Researcher: The target is a phage-related protein from the Terrabacteria group, possibly a single domain of it: MRWTVLLSDEVRTWYVGLSPSGKAATDRIIERLATYGYMLRMPHSKPLGDGLHELRFVAEDVSRRITYVLDREHQAVTLTTFRKQRLNERAEILRARRAQSAHEKARAADKHEAMKKGRKKP

The starting binder is a 118-residue nanobody: EVQLVESGGGVVQPGGSLRLSCAASGFTLEYYTMAWYRQAAGIERELIASIAPSGFINYVDSVKGRFTISRDNSENTMYLQMNSLRAEDTGLYYCARHLYWSPPALYWGQGTLVTVSS

Computed backbone of the complex, before any changes:
Amino acid sequence: MRWTVLLSDEVRTWYVGLSPSGKAATDRIIERLATYGYMLRMPHSKPLGDGLHELRFVAEDVSRRITYVLDREHQAVTLTTFRKQRLNERAEILRARRAQSAHEKARAADKHEAMKKGRKKP
Amino acid sequence: EVQLVESGGGVVQPGGSLRLSCAASGFTLEYYTMAWYRQAAGIERELIASIAPSGFINYVDSVKGRFTISRDNSENTMYLQMNSLRAEDTGLYYCARHLYWSPPALYWGQGTLVTVSS
Repeated sequence: MRWTVLLSDEVRTWYVGLSPSGKAATDRIIERLATYGYMLRMPHSKPLGDGLHELRFVAEDVSRRITYVLDREHQAVTLTTFRKQRLNERAEILRARRAQSAHEKARAADKHEAMKKGRKKP
Repeated sequence: EVQLVESGGGVVQPGGSLRLSCAASGFTLEYYTMAWYRQAAGIERELIASIAPSGFINYVDSVKGRFTISRDNSENTMYLQMNSLRAEDTGLYYCARHLYWSPPALYWGQGTLVTVSS
């Protein structure tokens, strides 16, 4: 079964600014993620621990990373994107873990809010 | 109950500065993409700035370099520092909470009015 790839605001904003060839390269890696899900491995994806992953590819002649998590119900939720540079990986992984934590907490909070509104349906 | 309360609007001369605040209650602001929108008379609300949990910040071109979005997570408050104000910046300013993965499903504040006039 195919995975649904959901783009965060950050990834979507970056994507819409790409050249046509940059979009094509990104579409190809996103299609691989949608096809393989948790089966996607190096050289296209690297696990970063604690359920965090990164897509690895070249777009617009730079090494690009997109971080993501695999949620239940066959959803791959993208979080952050960055150009791989010398010495920037540690800071970018920390940034991605903040996004991961926030995603998990916001999802729990949204679920709780929906339950309250369902009980008090006007 | 989710609430957003904007403050800091007022009347200012061209070239002046204002700092808007958005106090959030009923949720943890840090976990969501938060945004500022503005609405001039007779125009739809437009997104002008957003800040994501990752720290990613986006601005529309018309405010880039003049406006700065920020947040203070310990105060559960978002800010918009507006410098070099122009008459075209006049309008009602709203803070909003976005959904992370889809078109904004929005909680809105009531807005704070900014008037830039000579």

Where do they meet?

Modeller: On a mostly helical site. Numbering sequentially along each chain, the binder's CDR1 residues Y31 and Y32 lie against target A102, K105 and A106. In CDR2, S54 hydrogen-bonds to target E10, R95 and R98, while F56 rests on target E10 and T13. In CDR3, R97 forms salt bridges with target D110 and E113. All structures and binding outcomes here are computer predictions, not measurements.

Researcher: How would T33R, N58R and W101Y change the binder's engagement with the target?

Modeller: They weaken predicted engagement. Originally, binder T33 hydrogen-bonds to target D9, N58 grazes target T13, and W101 lies against target L6 and R107. The variant has no reliable pose, so its contacts cannot explain the loss. The starting design remains the template, the best so far, on which edits are made.

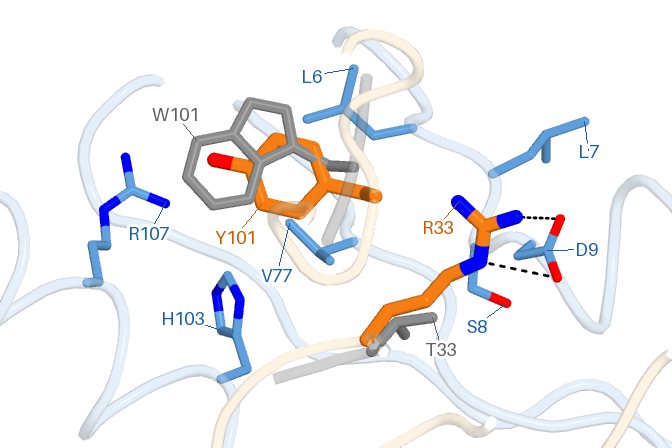
W101Y and T33R near target L6, D9 and R107, with old side chains gray, new ones orange and target residues blue. These views use one predicted model apiece and draw its polar contacts as dashes; the text follows the consensus of the predictions, so the two can differ.

Researcher: Is binding worse or better with Y100H and W101Y?

Modeller: Better, as modelled. Binder Y100 sits against target S8 and L79; H100 keeps L79, adds target H103 and makes a backbone-to-backbone hydrogen bond with target D9. Binder Y101 keeps target L6 and trades R107 for V77 and H103. Smaller rings may let the loop settle more closely. Both edits enter the template.

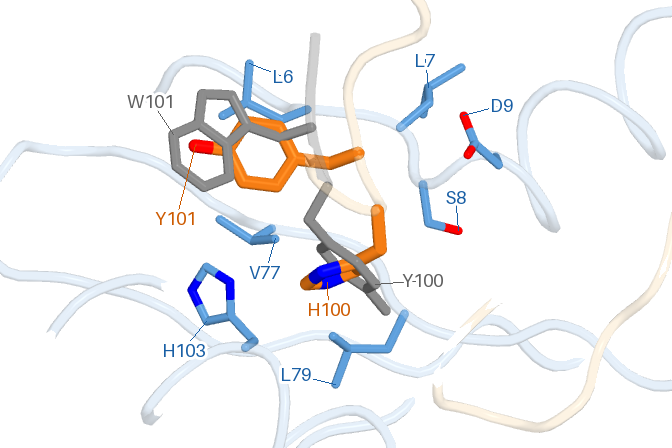
Y100H and W101Y beside target L6, D9, V77, L79 and H103.

Researcher: Does the variant with T33Y, S54K and R97H hold onto the target as well as the template?

Modeller: No, it is predicted to hold on far less well. In the template, T33 and S54 hydrogen-bond to target D9 and E10 respectively, and R97 pairs with target D110 and E113. The variant cannot be placed reliably, but a mostly neutral histidine would probably forfeit those salt bridges, and lysine might be repelled by the nearby target arginines.

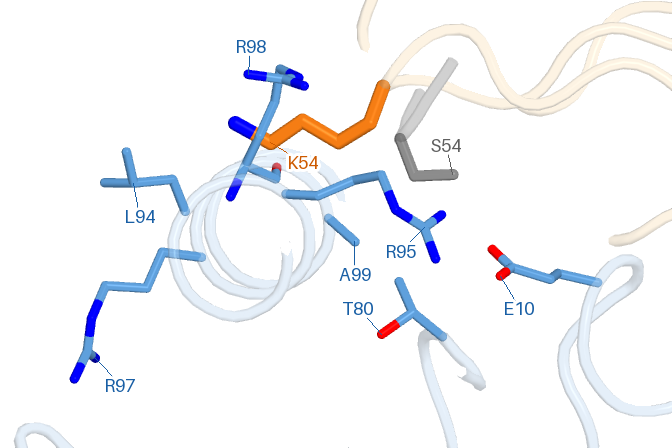
S54K, overlaid on the template's pose, near target E10, R95 and R98.

Researcher: If you tried Y101R and P103N, what would you anticipate for binding?

Modeller: A steep predicted decline. Binder Y101 nestles against target L6, V77 and H103, while P103 only brushes target R12. No trustworthy pose emerges for the variant. A charged arginine plausibly suits that largely nonpolar patch poorly, and losing proline may loosen the loop.

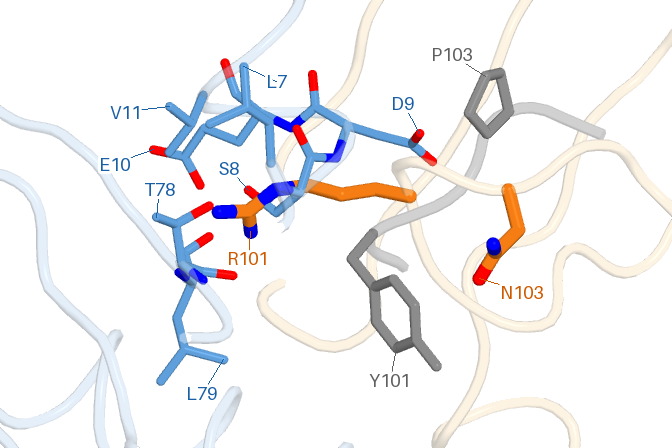
Y101R and P103N, overlaid on the template's pose, near target L7, S8, D9 and L79.

Researcher: Evaluate N58K with L99A: better binder, worse binder, or equivalent?

Modeller: A better binder, by prediction. Binder K58 now rests against target T13, which asparagine hardly reaches. Binder L99 skims target D9 and D110, whereas alanine makes no lasting contact, and binder T33 loses its hydrogen bond to target D9. A long, positive side chain may suit this acidic stretch, though neither edit is tested alone. Both carry forward.

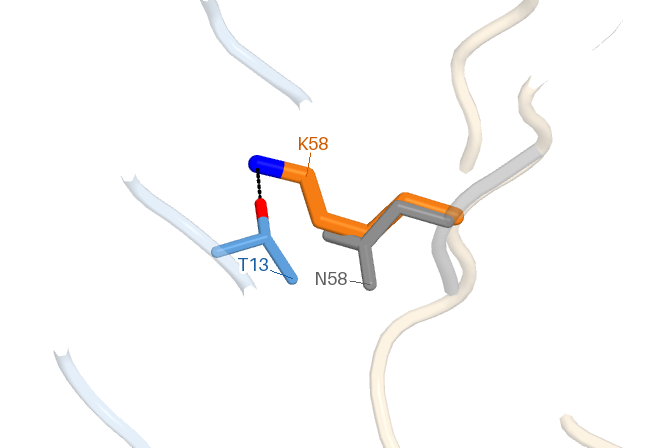
N58K beside target T13.

Researcher: Is it true that F56Y and H100P would leave binding unaffected?

Modeller: No, computed binding drops. Binder Y56 keeps target E10 but loses T13. Binder H100 lies against target H103 and A106 in this template, while proline merely grazes target D110. Binder S54 gains a hydrogen bond to target R95, but binder Y32 loses its bond to the backbone of target A106, and binder R97 its salt bridge to target E113. Proline may distort CDR3.

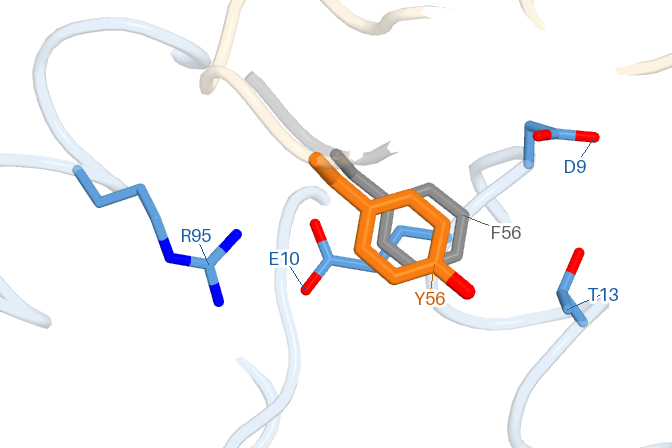
F56Y among target D9, E10, T13 and R95.

Researcher: How would F56Y change engagement alongside T33N and P104T?

Modeller: That combination strengthens modelled engagement. Binder Y56 covers target E10 and T13 as phenylalanine does. Binder N33 gives up threonine's faint touch on target D9, and position 104 has no stable contact before or after.

The gains lie elsewhere: binder K58 forms a salt bridge with target D9, S54 hydrogen-bonds to target R95, and Y101 makes a backbone hydrogen bond with target R12. These may outweigh the lost links from binder Y32, R97 and H100 to the target's A106 backbone, E113 and H103, respectively. All three edits join the template, which suggests that H100P was the previous variant's liability.

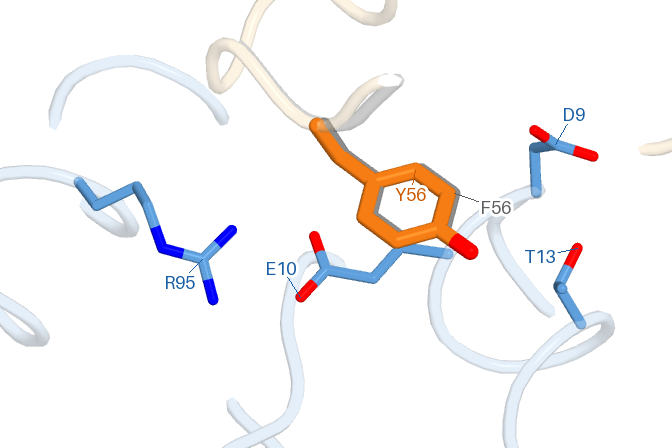
F56Y with target D9, E10, T13 and R95 around it.

Researcher: Is binding worse or better with S50D and K58V?

Modeller: Worse, in the prediction. Binder V58 still touches target T13, but lacks lysine's hydrogen bond to it and salt bridge to target D9. Where binder S50 brushes D9, aspartate puts a like charge beside it. The poorer charge match probably hurts, even though binder Y32 and R97 regain their bonds to target A106 and E113.

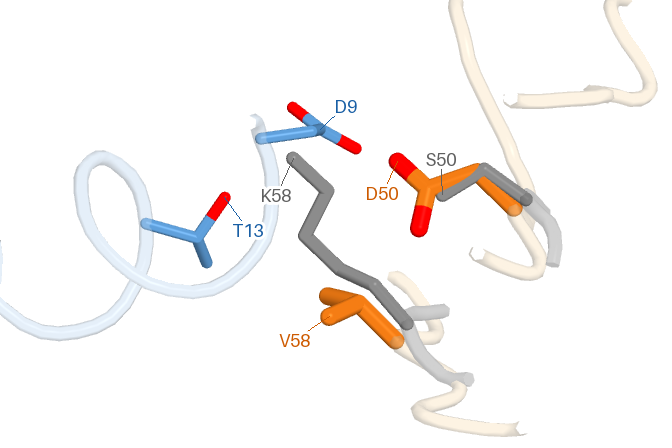
K58V and S50D near target D9 and T13.

Researcher: With Y31W, S54M and Y107L, does the binder still hold on as well?

Modeller: No, its expected hold is much weaker. Binder W31 adds target A106 to A102 and K105, and binder 107 has no stable contact either way. Binder M54 leans on target R95, R98 and A99, but loses serine's hydrogen bonds to E10, R95 and R98. Binder P53 also leaves target A102, although binder R97 regains target E113. This charged spot may need a small, polar residue.

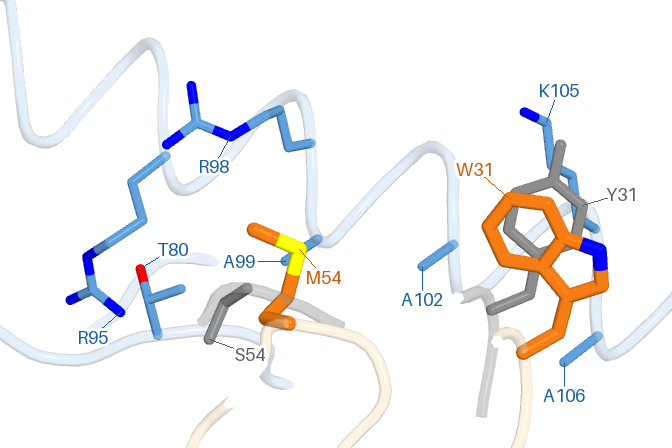
S54M and Y31W against target R95, R98, A99, A102, K105 and A106.

Researcher: What would you anticipate from Y56Q with R97I?

Modeller: A large decline in predicted binding. The template's Y56 covers target E10 and T13, while its R97 only skims target D110. The variant's placement is too uncertain to read contacts from, though losing both a ring and a positive charge near acidic residues could be costly.

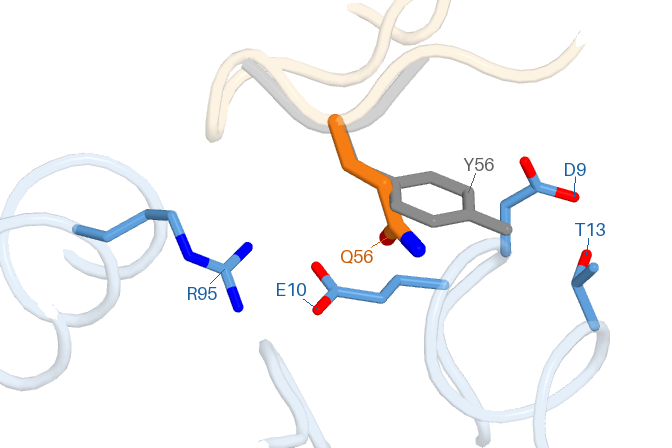
Y56Q, overlaid on the template's pose, near target D9, E10, T13 and R95.

Researcher: Evaluate Y31F with Y32V: better, worse, or equivalent?

Modeller: A far worse binder, as computed. Binder F31 retains target A102 and K105. Binder Y32 rests on target A106 and hydrogen-bonds to D110, and valine does neither. Binder H100 swaps its bond to target D110 for contact with A102 and H103, and binder Y101 slips off target L6. The shortened side chain at 32 looks the likelier cause.

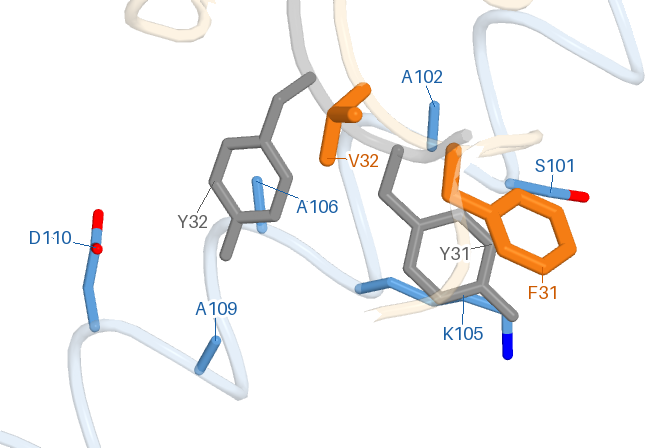
Y31F and Y32V along target A102, K105, A106 and D110.

Researcher: Is it true that Y56W alone would leave binding unaffected?

Modeller: No, predicted binding rises. Binder W56 keeps target E10 and T13 and extends onto D9. Its larger ring system probably covers more of this helix, compensating for the lost hydrogen bond between binder S54 and target E10. Here the gain belongs to a single edit, which enters the template.

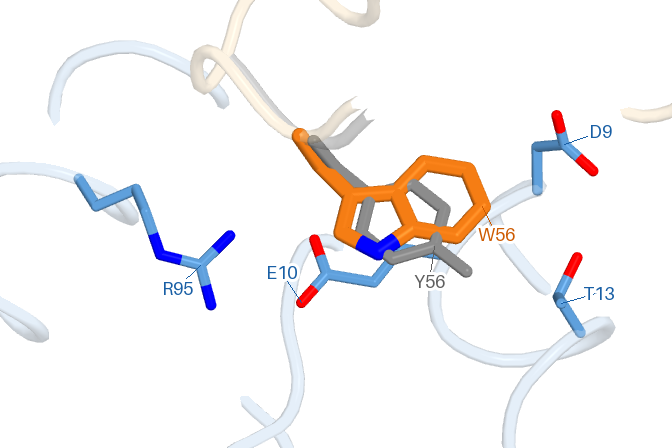
Y56W beside target D9, E10, T13 and R95.

Researcher: How would W56Q and H100N change engagement?

Modeller: They sharply weaken modelled engagement. Binder Q56 retains only target E10, losing D9 and T13. Binder H100 hydrogen-bonds to target D110, whereas asparagine makes just glancing contact with target S8, D9, A106 and D110. The amides seem to be poor substitutes for these rings, though their effects cannot be separated.

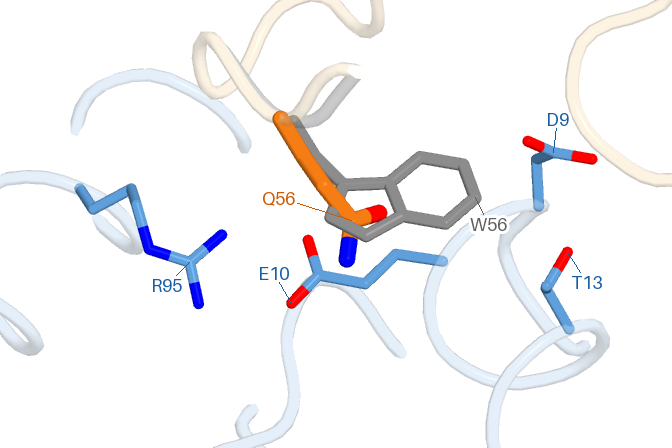
W56Q beside target D9, E10, T13 and R95.

Researcher: Is binding worse or better with Y31F and W56H?

Modeller: Far worse, by prediction. Binder F31 keeps target A102 and K105 and adds A106, while H56 keeps target E10 and T13 but loses D9. Binder S54 exchanges its backbone bond with target R98 for a bond to E10, and binder Y32 regains the backbone of target A106. These modest shifts hardly explain so large a drop; the smaller ring at 56 or the missing hydroxyl at 31 may matter.

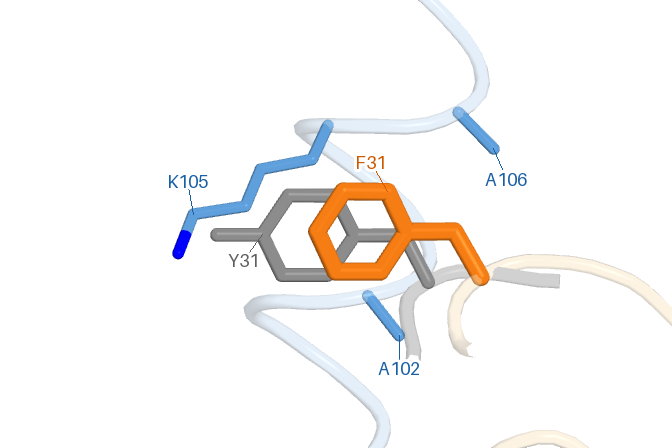
Y31F next to target A102, K105 and A106.

Researcher: Does the variant with W56T and Y101H hold on as well as the template?

Modeller: No, it is expected to hold on much less well. Binder W56 spans target D9, E10 and T13, while Y101 lies against target L6 and V77 and hydrogen-bonds with R12 and H103. The variant has no dependable pose, but shrinking both side chains plausibly uncovers both patches.

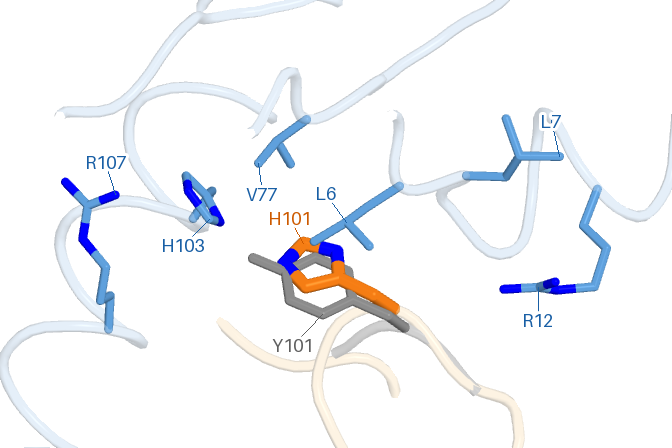
Y101H near target L6, R12, V77 and H103.

Researcher: If you tried Y31D and Y32N, what would you anticipate?

Modeller: A decline in computed binding. Binder D31 gains a salt bridge with target K105 but leaves A102. Binder N32 loses tyrosine's contacts with target A106 and D110, and binder R97 also loses D110. The new charge pair apparently cannot replace what the tyrosines provide.

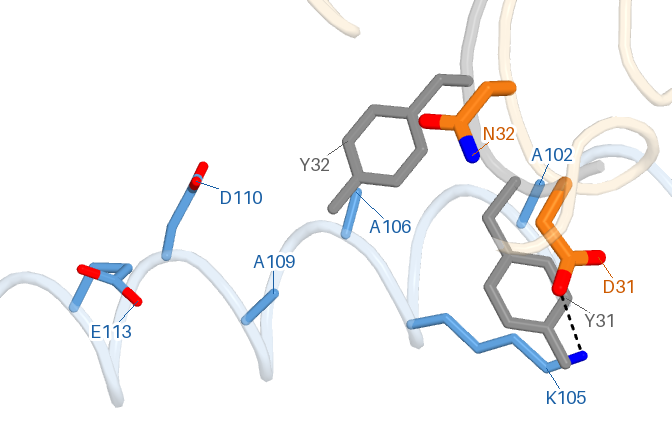
Y31D and Y32N along target A102, K105, A106 and D110.

Researcher: Which design is best overall?

Modeller: The template carrying T33N, F56W, N58K, L99A, Y100H, W101Y and P104T. It is predicted to bind far better than the start, with a confidently modelled interface: EVQLVESGGGVVQPGGSLRLSCAASGFTLEYYNMAWYRQAAGIERELIASIAPSGWIKYVDSVKGRFTISRDNSENTMYLQMNSLRAEDTGLYYCARHAHYSPTALYWGQGTLVTVSS

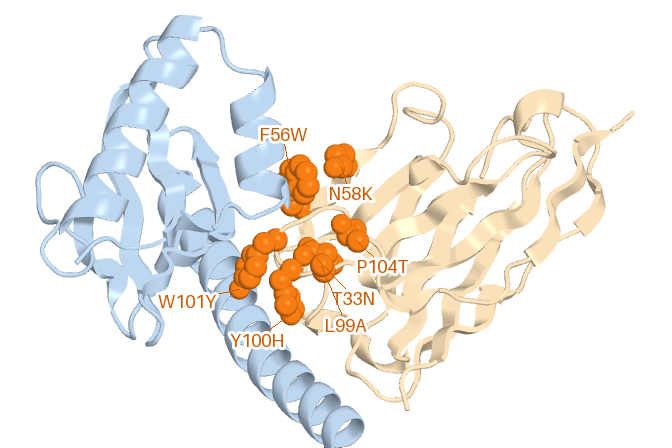
The final complex, with the target pale blue, the binder pale orange and side chains that differ from the start as orange spheres.

Researcher: What does this target want from a binder?

Modeller: The predictions favor aromatic rings against its surface and positive charges beside its acidic residues. The clearest preference is tryptophan at binder 56, across target D9, E10 and T13. The rest is inferred from combined edits.

In CDR1, they favor tyrosines at 31 and 32 along the target helix from A102 to D110. In CDR2, they favor P53 against target A102, a small, polar S54 bonding to target R95 and R98, and K58 pairing with target D9. In CDR3, they favor R97 beside target D110 and E113, H100 bonding to target D110, and Y101 over target L6 and V77.

On the binder, they argue against small replacements at 56, long side chains at 54, losing the ring at 32, proline at 100, arginine at 101, and negative charge next to target D9.